# Reading a minibinder's interface with an ABM domain-containing protein

A glutamine projects from a helix of the target, an ABM domain-containing protein from Rhodobacterales, and a 90-residue helical minibinder surrounds it with aromatic and leucine side chains.

Target sequence: MLSKTYHLKFPSLDAAQIAAPFVTETLGNAIPECRLSGLTVLIGKEGDISVNVFFPAVSDLKNFEKKHGGFIETMKKTFLFRSTGFDGVCIFNFEGNTEDAA

Starting binder: SDAEEKRRLYRALKRIVRRIAREYMRETRDPRGVRRAFRYMLKLKKRLSLAYLRAVMATARKDPKAFKAIVRAFLVQVAKNYDLFVYWLQ

Folding the sequences together gives this model.
Amino acid sequence: MLSKTYHLKFPSLDAAQIAAPFVTETLGNAIPECRLSGLTVLIGKEGDISVNVFFPAVSDLKNFEKKHGGFIETMKKTFLFRSTGFDGVCIFNFEGNTEDAA
Amino acid sequence: SDAEEKRRLYRALKRIVRRIAREYMRETRDPRGVRRAFRYMLKLKKRLSLAYLRAVMATARKDPKAFKAIVRAFLVQVAKNYDLFVYWLQ
């Protein structure tokens, strides 16, 4: 499994809060389109947004880059932030099973 | 002045966001949640820098569809997660 990671640094928590839902909606649409095996979007109190995109295979990562590789540049048209990131192999992933009682 | 421009931009954005929010309230299963999210968006925009408000307003003018998508995404997510946005993050 592979991952693409983005870190977005906004001027304030207020600025990050305006942008974060758009990140979630935009990349959420990529879930079925690009066969994502996972997507995590975090917003931090210091004005950080962390995005982690997970892929079953290299071909899915390449398809995502083809279709959504420009999403940071699209966001730069509206929002003021710095971005960093990297691609990697997901060497460990644990998801706890938390179910509400019916 | 910068203060006058900031107030003018805020008022202009408020009108646009209100129109989008009213439209979405007619479409959603949770109009009260959308109303709360709209009020929270206005609170955040009031505290944004002039530079940030200019950037957001530029998209609202040049690409109204993209701006509407940004506003609707905010209303959806904040309505779903109101306590986390309004109370935990503060």
């Amino acid at each position: 499994m592979l991952s693409k990671t983005y870190h977005l640094k906004f001027p304030s928590l207020d600025a990050a809060q305006i942008a974060a839902p758009f990140v979630t909606e935009t990349l959420g649409n990529a879930i079925p389109e690009c066969r994502l095996s996972g997507l995590t979007v975090l917003i931090g109190k210091e004005g950080d947004i962390s995005v982690n995109v997970f892929f079953p295979a290299v071909s899915d990562l390449k398809n995502f880059e083809k279709k959504h590789g420009g999403f940071i540049e699209t966001m730069k048209k509206t929002f003021l932030f710095r971005s960093t990131g990297f691609d990697g192999v997901c060497i460990f992933n644990f998801e706890g099973n938390t179910e509400d009682a019916a | 002045s910068d203060a006058e421009e900031k107030r003018r931009l805020y008022r202009a954005l408020k009108r646009i966001v209100r129109r989008i929010a009213r439209e979405y309230m007619r479409e959603t299963r949770d109009p009260r949640g959308v109303r709360r999210a709209f009020r929270y968006m206005l609170k955040l925009k009031k505290r944004l820098s002039l530079a940030y408000l200019r950037a957001v307003m530029a998209t609202a003018r040049k690409d109204p569809k993209a701006f509407k998508a940004i506003v609707r995404a905010f209303l959806v997510q904040v309505a779903k997660n109101y306590d986390l946005f309004v109370y935990w993050l503060q």

All structures and effects on binding here are computational predictions, not measurements. That glutamine is the target's Gln17, which shares its helical face with Asp14, Ile18, Pro21 and Phe22. Each round makes its substitutions in the best design so far and is judged against it.

## Around the target's Phe22 and Thr78

The first round changes alanine 66 to leucine in the binder's fourth helix, where alanine has no steady target contact. The variant is predicted to bind tighter than the start and is carried forward. Leu66 reaches the target's Phe22 and Thr74, probably covering surface too distant for a methyl group.

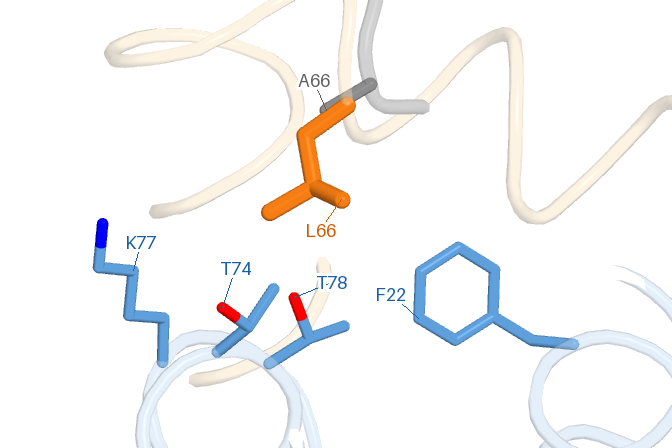
Alanine 66 to leucine, with the old side chain gray, the new one orange, and target residues Phe22, Thr74, Lys77 and Thr78 blue. The close-ups each come from a single predicted structure, whose polar contacts are dashed; the text counts only contacts that most of the models share.

Next comes valine 56 to methionine in the third helix, where valine grazes the target's Thr78. Following this substitution, the binder is predicted to bind far more strongly, and methionine stays. Met56 only brushes the target's Ile18 and Thr78, so the contacts do not explain so large a gain.

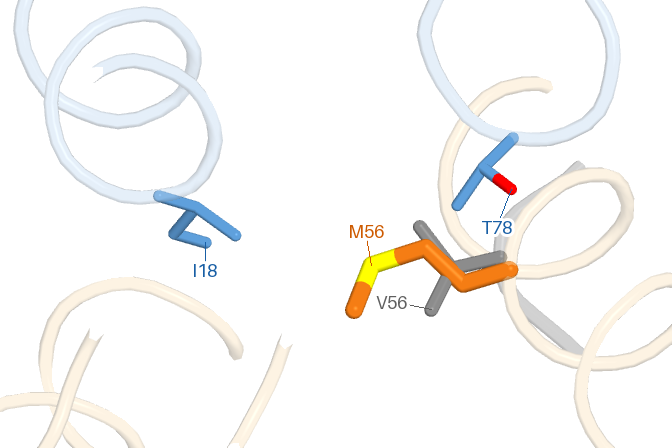
Valine 56 to methionine, beside target Ile18 and Thr78.

Isoleucine 70 to asparagine alters a fourth-helix residue resting on the target's Phe22, Thr78 and Phe79. Predicted binding is greatly diminished, and isoleucine remains. Asn70 keeps only Phe22, and its polar amide is likely a poor partner for this largely nonpolar patch.

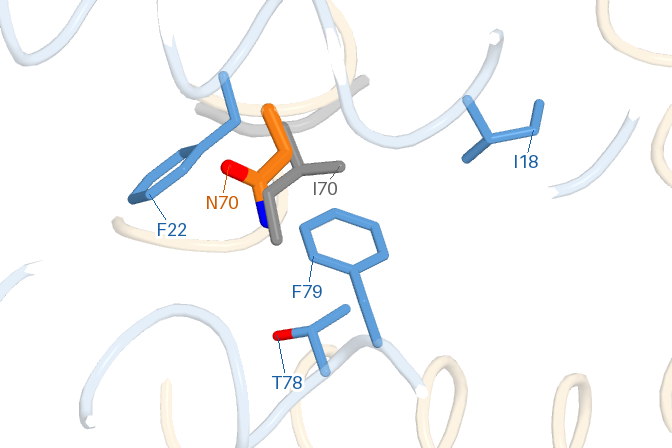
Isoleucine 70 to asparagine, among target Ile18, Phe22, Thr78 and Phe79.

## Along the target's Asp14, Gln17 and Ile18

This round pairs leucine 44 to lysine with lysine 45 to arginine in the second helix. Leu44 lies against the target's Asp14, Gln17 and Ile18, while the binder's Lys45 skims Ile18. Where both are made, computed affinity slips, and neither is kept. Lys44 forms a salt bridge with Asp14 and a hydrogen bond to Gln17 but leaves Ile18, and Arg45 has no steady partner. The polar gains may not repay the lost nonpolar packing, though either substitution could be responsible.

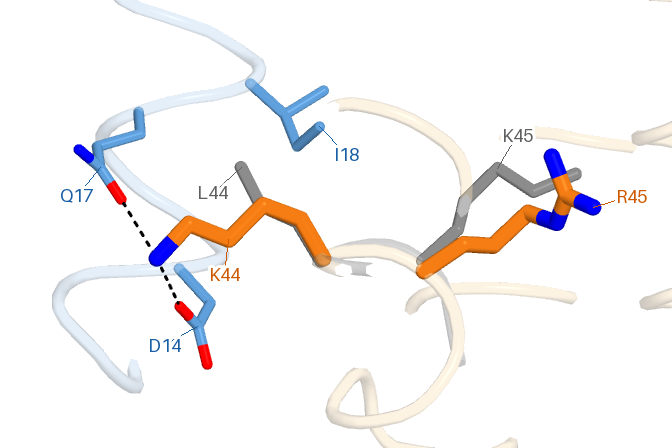
Leucine 44 to lysine and lysine 45 to arginine, near target Asp14, Gln17 and Ile18.

Leucine 44 to valine comes with leucine 48 to tyrosine, at a loop position touching the target's Asp14, Ala15 and Ile18. Here the pair sharply lowers predicted binding and is dropped. Val44 no longer reaches Gln17, while Tyr48 keeps leucine's partners and hydrogen-bonds to the Asp14 backbone. The binder's Phe85 also leaves Gln17, so poorer coverage of that glutamine may contribute.

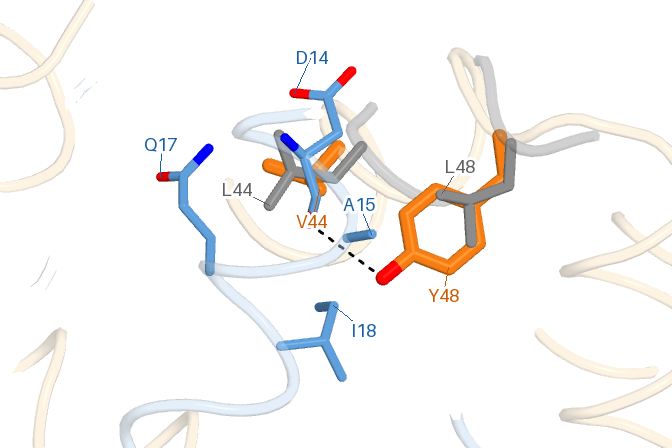
Leucine 48 to tyrosine and leucine 44 to valine, with target Asp14, Ala15, Gln17 and Ile18.

Tyrosine 40 to serine is combined with alanine 69 to valine. Tyr40, in the second helix, leans on the target's Gln17 and hydrogen-bonds to it, while Ala69 grazes the target's Phe22. Against the best design so far, the variant is expected to bind more weakly and is set aside. Val69 settles against Phe22, but Ser40 has no steady contact, and that loss plausibly outweighs the gain.

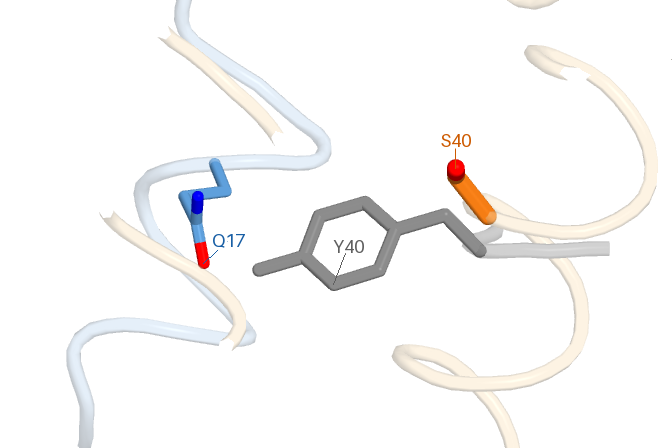
Tyrosine 40 to serine, beside target Gln17.

Tyrosine 40 to threonine and isoleucine 70 to leucine alter the same Gln17 partner and the residue covering the target's Phe22, Thr78 and Phe79. Following these substitutions, modelled binding is far weaker, and both are discarded. Leu70 retains isoleucine's partners, whereas Thr40 loses Gln17, as does the binder's Phe74. This again suggests that the tyrosine matters, although neither round isolates it.

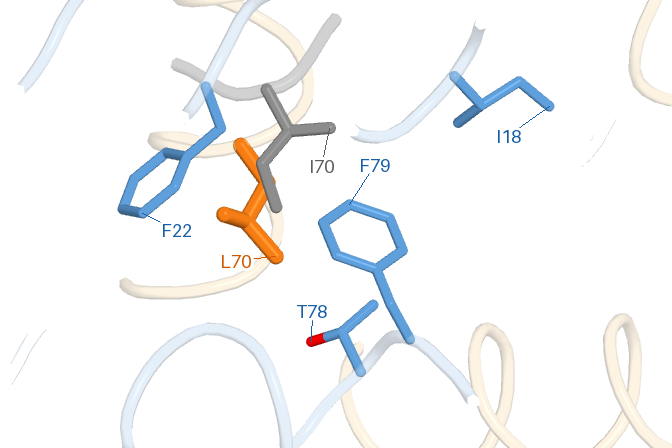
Isoleucine 70 to leucine, among target Ile18, Phe22, Thr78 and Phe79.

Leucine 44 to methionine is examined alone, at the position spanning the target's Asp14, Gln17 and Ile18. Predicted binding is diminished, so leucine stays. Met44 holds Asp14 and Gln17 but misses Ile18. Both side chains are nonpolar, which suggests that leucine's branched shape matters too.

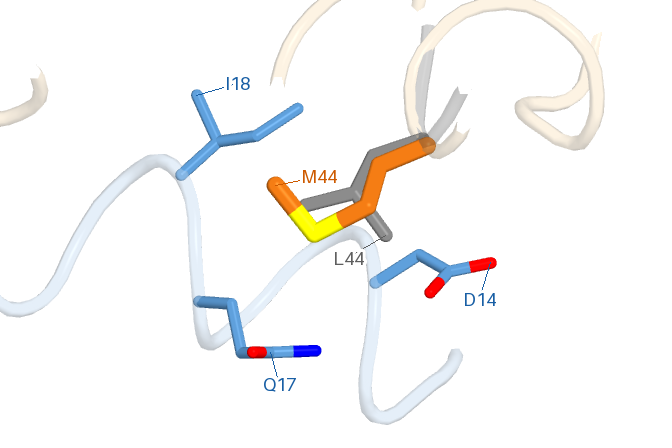
Leucine 44 to methionine, against target Asp14, Gln17 and Ile18.

Leucine 48 to arginine accompanies phenylalanine 85 to threonine. Leu48 covers the target's Asp14, Ala15 and Ile18, and Phe85 meets Gln17 from the fifth helix. With both made, computed affinity falls steeply, and neither is retained. The variant cannot be placed on the target with confidence, leaving no reliable contacts to interpret.

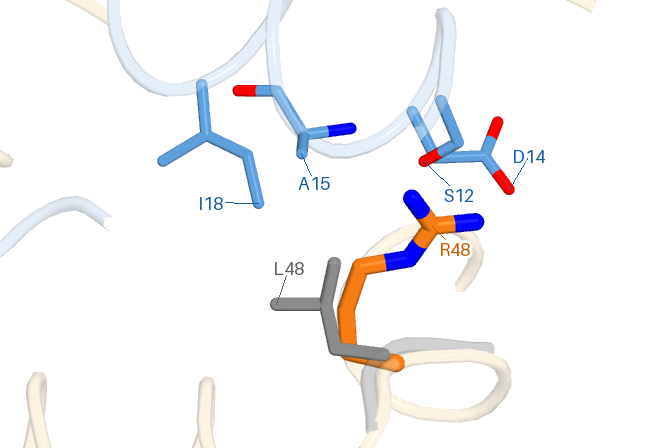
Leucine 48 to arginine, laid onto the earlier design's pose near target Ser12, Asp14, Ala15 and Ile18.

## The strand and loops flanking the site

Leucine 89 to phenylalanine enlarges a fifth-helix residue touching the target's Leu13, Gln17 and strand residue Ile43. Here the substitution lowers predicted binding and is dropped. Phe89 keeps those partners and adds the target's Lys45, but the binder's Phe85 loses Gln17, perhaps because the new ring crowds it.

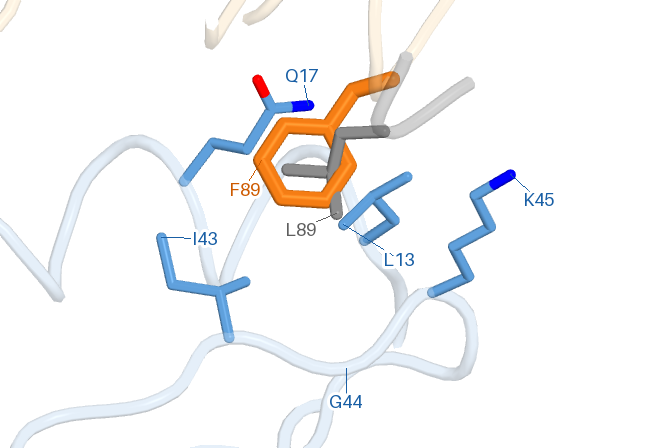
Leucine 89 to phenylalanine, with target Leu13, Gln17, Ile43 and Lys45.

Tyrosine 52 to tryptophan changes a third-helix ring lying against the target's Pro11, Ala15, Phe79 and Leu80. The variant and the best design so far are predicted to bind about equally, so it is not adopted. Trp52 trades Pro11 for the target's Phe10 and Ile18 and hydrogen-bonds to the Leu80 backbone. Broader contact apparently brings no net benefit here.

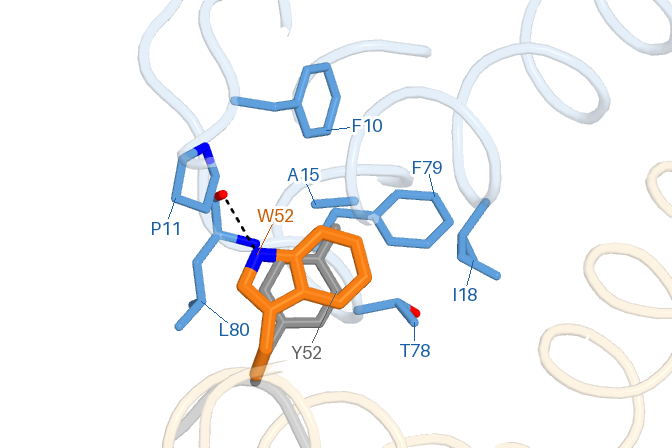
Tyrosine 52 to tryptophan, among target Phe10, Pro11, Ala15, Ile18, Phe79 and Leu80.

Phenylalanine 85 to isoleucine replaces a ring resting on the target's Gln17. Following this substitution, the binder is expected to bind far more weakly, and phenylalanine remains. Ile85 scarcely reaches Gln17, suggesting that a flat aromatic face covers the glutamine better than a short, branched chain.

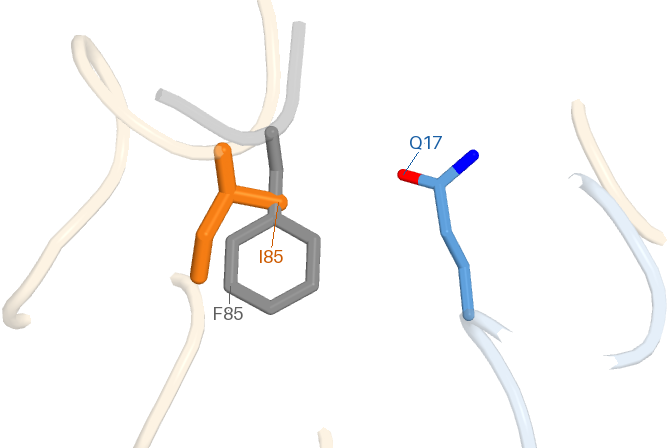
Phenylalanine 85 to isoleucine, beside target Gln17.

Tyrosine 52 to aspartate is examined next, again replacing the ring against the target's Pro11, Ala15, Phe79 and Leu80. Predicted binding is enhanced, and aspartate is carried forward. Asp52 only skims the target's Pro11, Ala15, Thr78 and Leu80. The contacts do not account for the gain, but a large ring appears dispensable here.

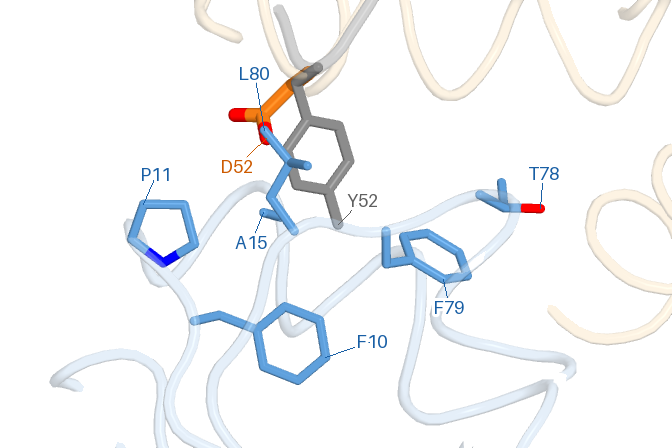
Tyrosine 52 to aspartate, near target Pro11, Ala15, Thr78, Phe79 and Leu80.

## Around the target's Gln17 and Pro21

Leucine 44 to asparagine is paired with phenylalanine 74 to leucine. Both original residues touch the target's Gln17 and Ile18, with Leu44 also meeting Asp14 and Phe74 meeting Pro21. Where both are made, modelled affinity drops sharply, and the pair is discarded. Asn44 merely grazes Asp14, Leu74 loses Gln17, and the binder's Tyr40 stops packing there too. The enclosure around Gln17 seems to loosen, though the two effects cannot be separated.

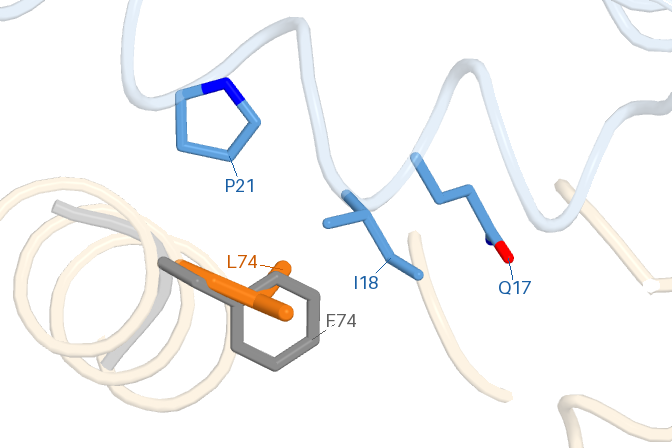
Phenylalanine 74 to leucine, with target Gln17, Ile18 and Pro21.

Leucine 89 to isoleucine moves a branch point beside the target's Leu13, Gln17 and Ile43. Here the substitution keeps predicted binding roughly steady, and leucine stays. Ile89 loses Gln17 and the binder's Trp88 leaves the target's Lys45, while a new hydrogen bond from binder Gln77 to target Glu25 may compensate.

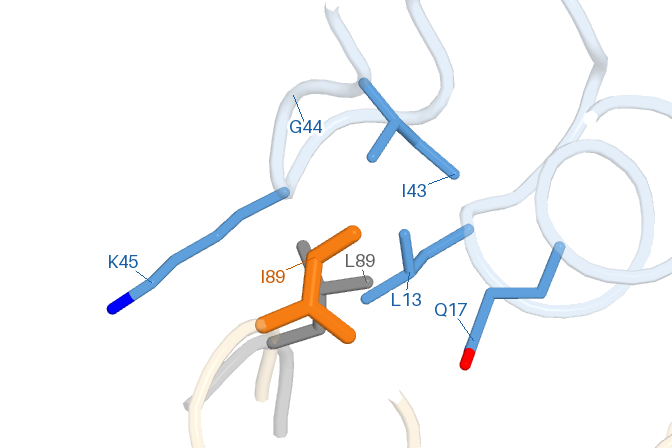
Leucine 89 to isoleucine, with target Leu13, Gln17, Ile43 and Lys45.

Glutamine 77 to serine shortens a fourth-helix residue touching the target's Pro21. This variant is predicted to bind about as well as the best design so far and is not adopted. Ser77 still meets Pro21, so that contact seems not to need glutamine's length.

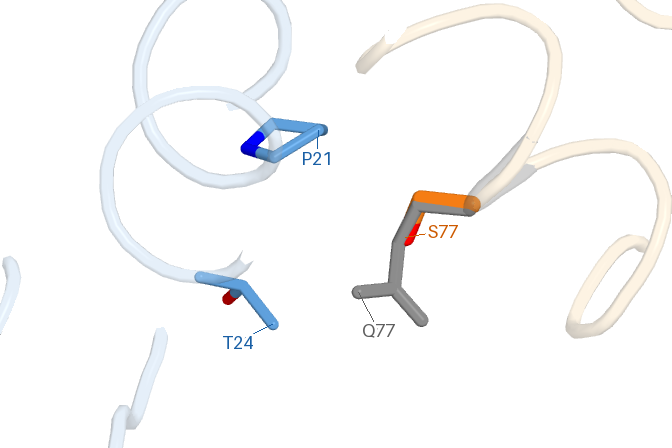
Glutamine 77 to serine, near target Pro21 and Thr24.

Phenylalanine 85 to tryptophan enlarges the ring on the target's Gln17. Following this substitution, computed binding is about as strong as before, and phenylalanine is retained. Trp85 keeps Gln17 and adds the target's Ala20 and Pro21, consistent with either aromatic face being sufficient.

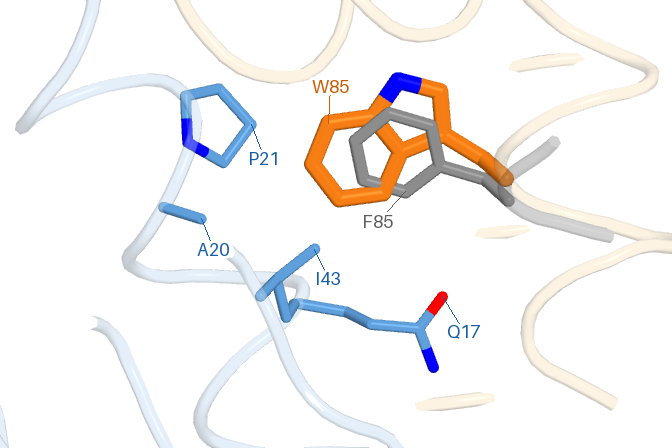
Phenylalanine 85 to tryptophan, with target Gln17, Ala20, Pro21 and Ile43.

Lysine 45 to leucine and glutamine 77 to methionine are examined together. The lysine skims the target's Ile18, and the glutamine rests on its Pro21. Predicted binding is enhanced, and both are carried forward. Leu45 sits against Ile18, while Met77 spans the target's Pro21 and Thr24. Added nonpolar packing is a likely reason, but neither substitution can be credited alone.

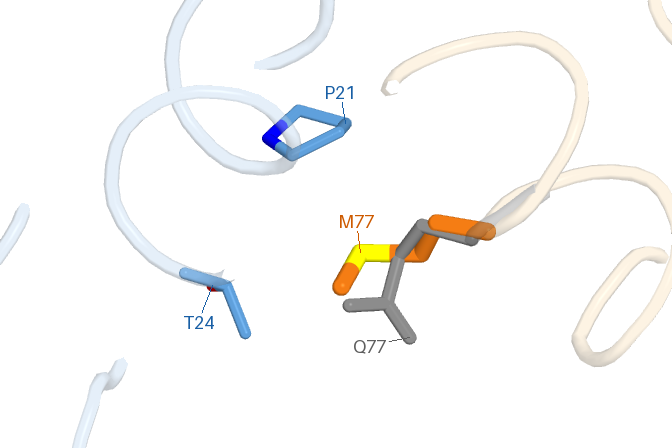
Glutamine 77 to methionine, beside target Pro21 and Thr24.

Phenylalanine 85 to tryptophan returns with glutamine 90 to asparagine. Phe85 lies on the target's Gln17, and the terminal Gln90 brushes the target's Leu13, Gln17 and Lys45. Where both are made, predicted affinity is roughly preserved, and neither is kept. Trp85 covers Gln17 and Pro21 and hydrogen-bonds to Gln17, while Asn90 has no steady contact. Again, the larger ring offers no evident advantage.

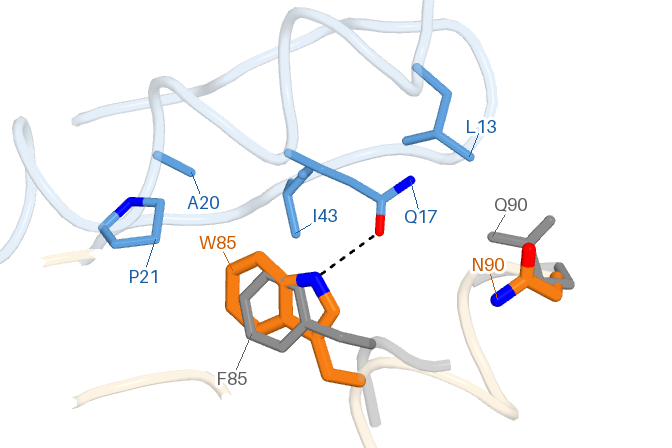
Phenylalanine 85 to tryptophan and glutamine 90 to asparagine, near target Leu13, Gln17 and Pro21.

## The interface as a whole

The best design overall carries Leu45, Asp52, Met56, Leu66 and Met77, and is predicted to bind far more strongly than the start.

Final binder: SDAEEKRRLYRALKRIVRRIAREYMRETRDPRGVRRAFRYMLKLLKRLSLADLRAMMATARKDPKLFKAIVRAFLVMVAKNYDLFVYWLQ

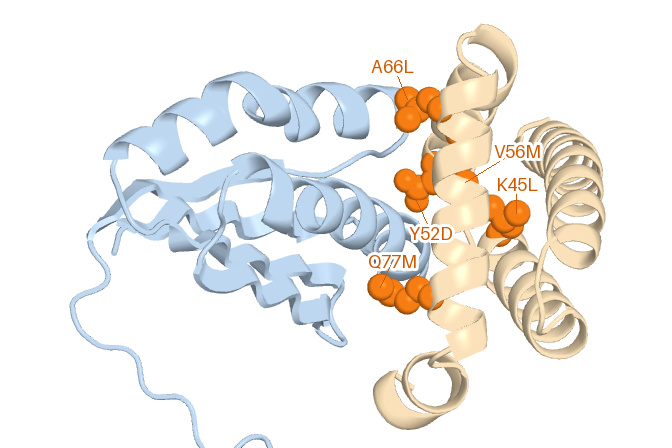
The final complex, with the target pale blue, the binder pale orange, and side chains that differ from the start as orange spheres.

The predictions favor enclosing the target's Gln17 with the binder's Tyr40, Leu44 and Phe74, an aromatic ring at 85, and leucine at 89, where isoleucine is tolerated. Support for Tyr40 and Phe74, as for Leu48 beside the target's Asp14, comes only from paired substitutions. The binder's Arg47 forms a salt bridge with Asp14 and its Thr59 hydrogen-bonds to the target's Thr78, though neither is varied.

Around that core, the predictions favor nonpolar side chains: Met56 by the target's Ile18, Leu66 and Ile70 on its Phe22 patch, and Leu45 together with Met77. At binder position 52, aspartate fares better than either ring tried. They disfavor asparagine at 70, isoleucine at 85, phenylalanine at 89 and every tested design that replaces Leu44, even when the replacement adds a salt bridge.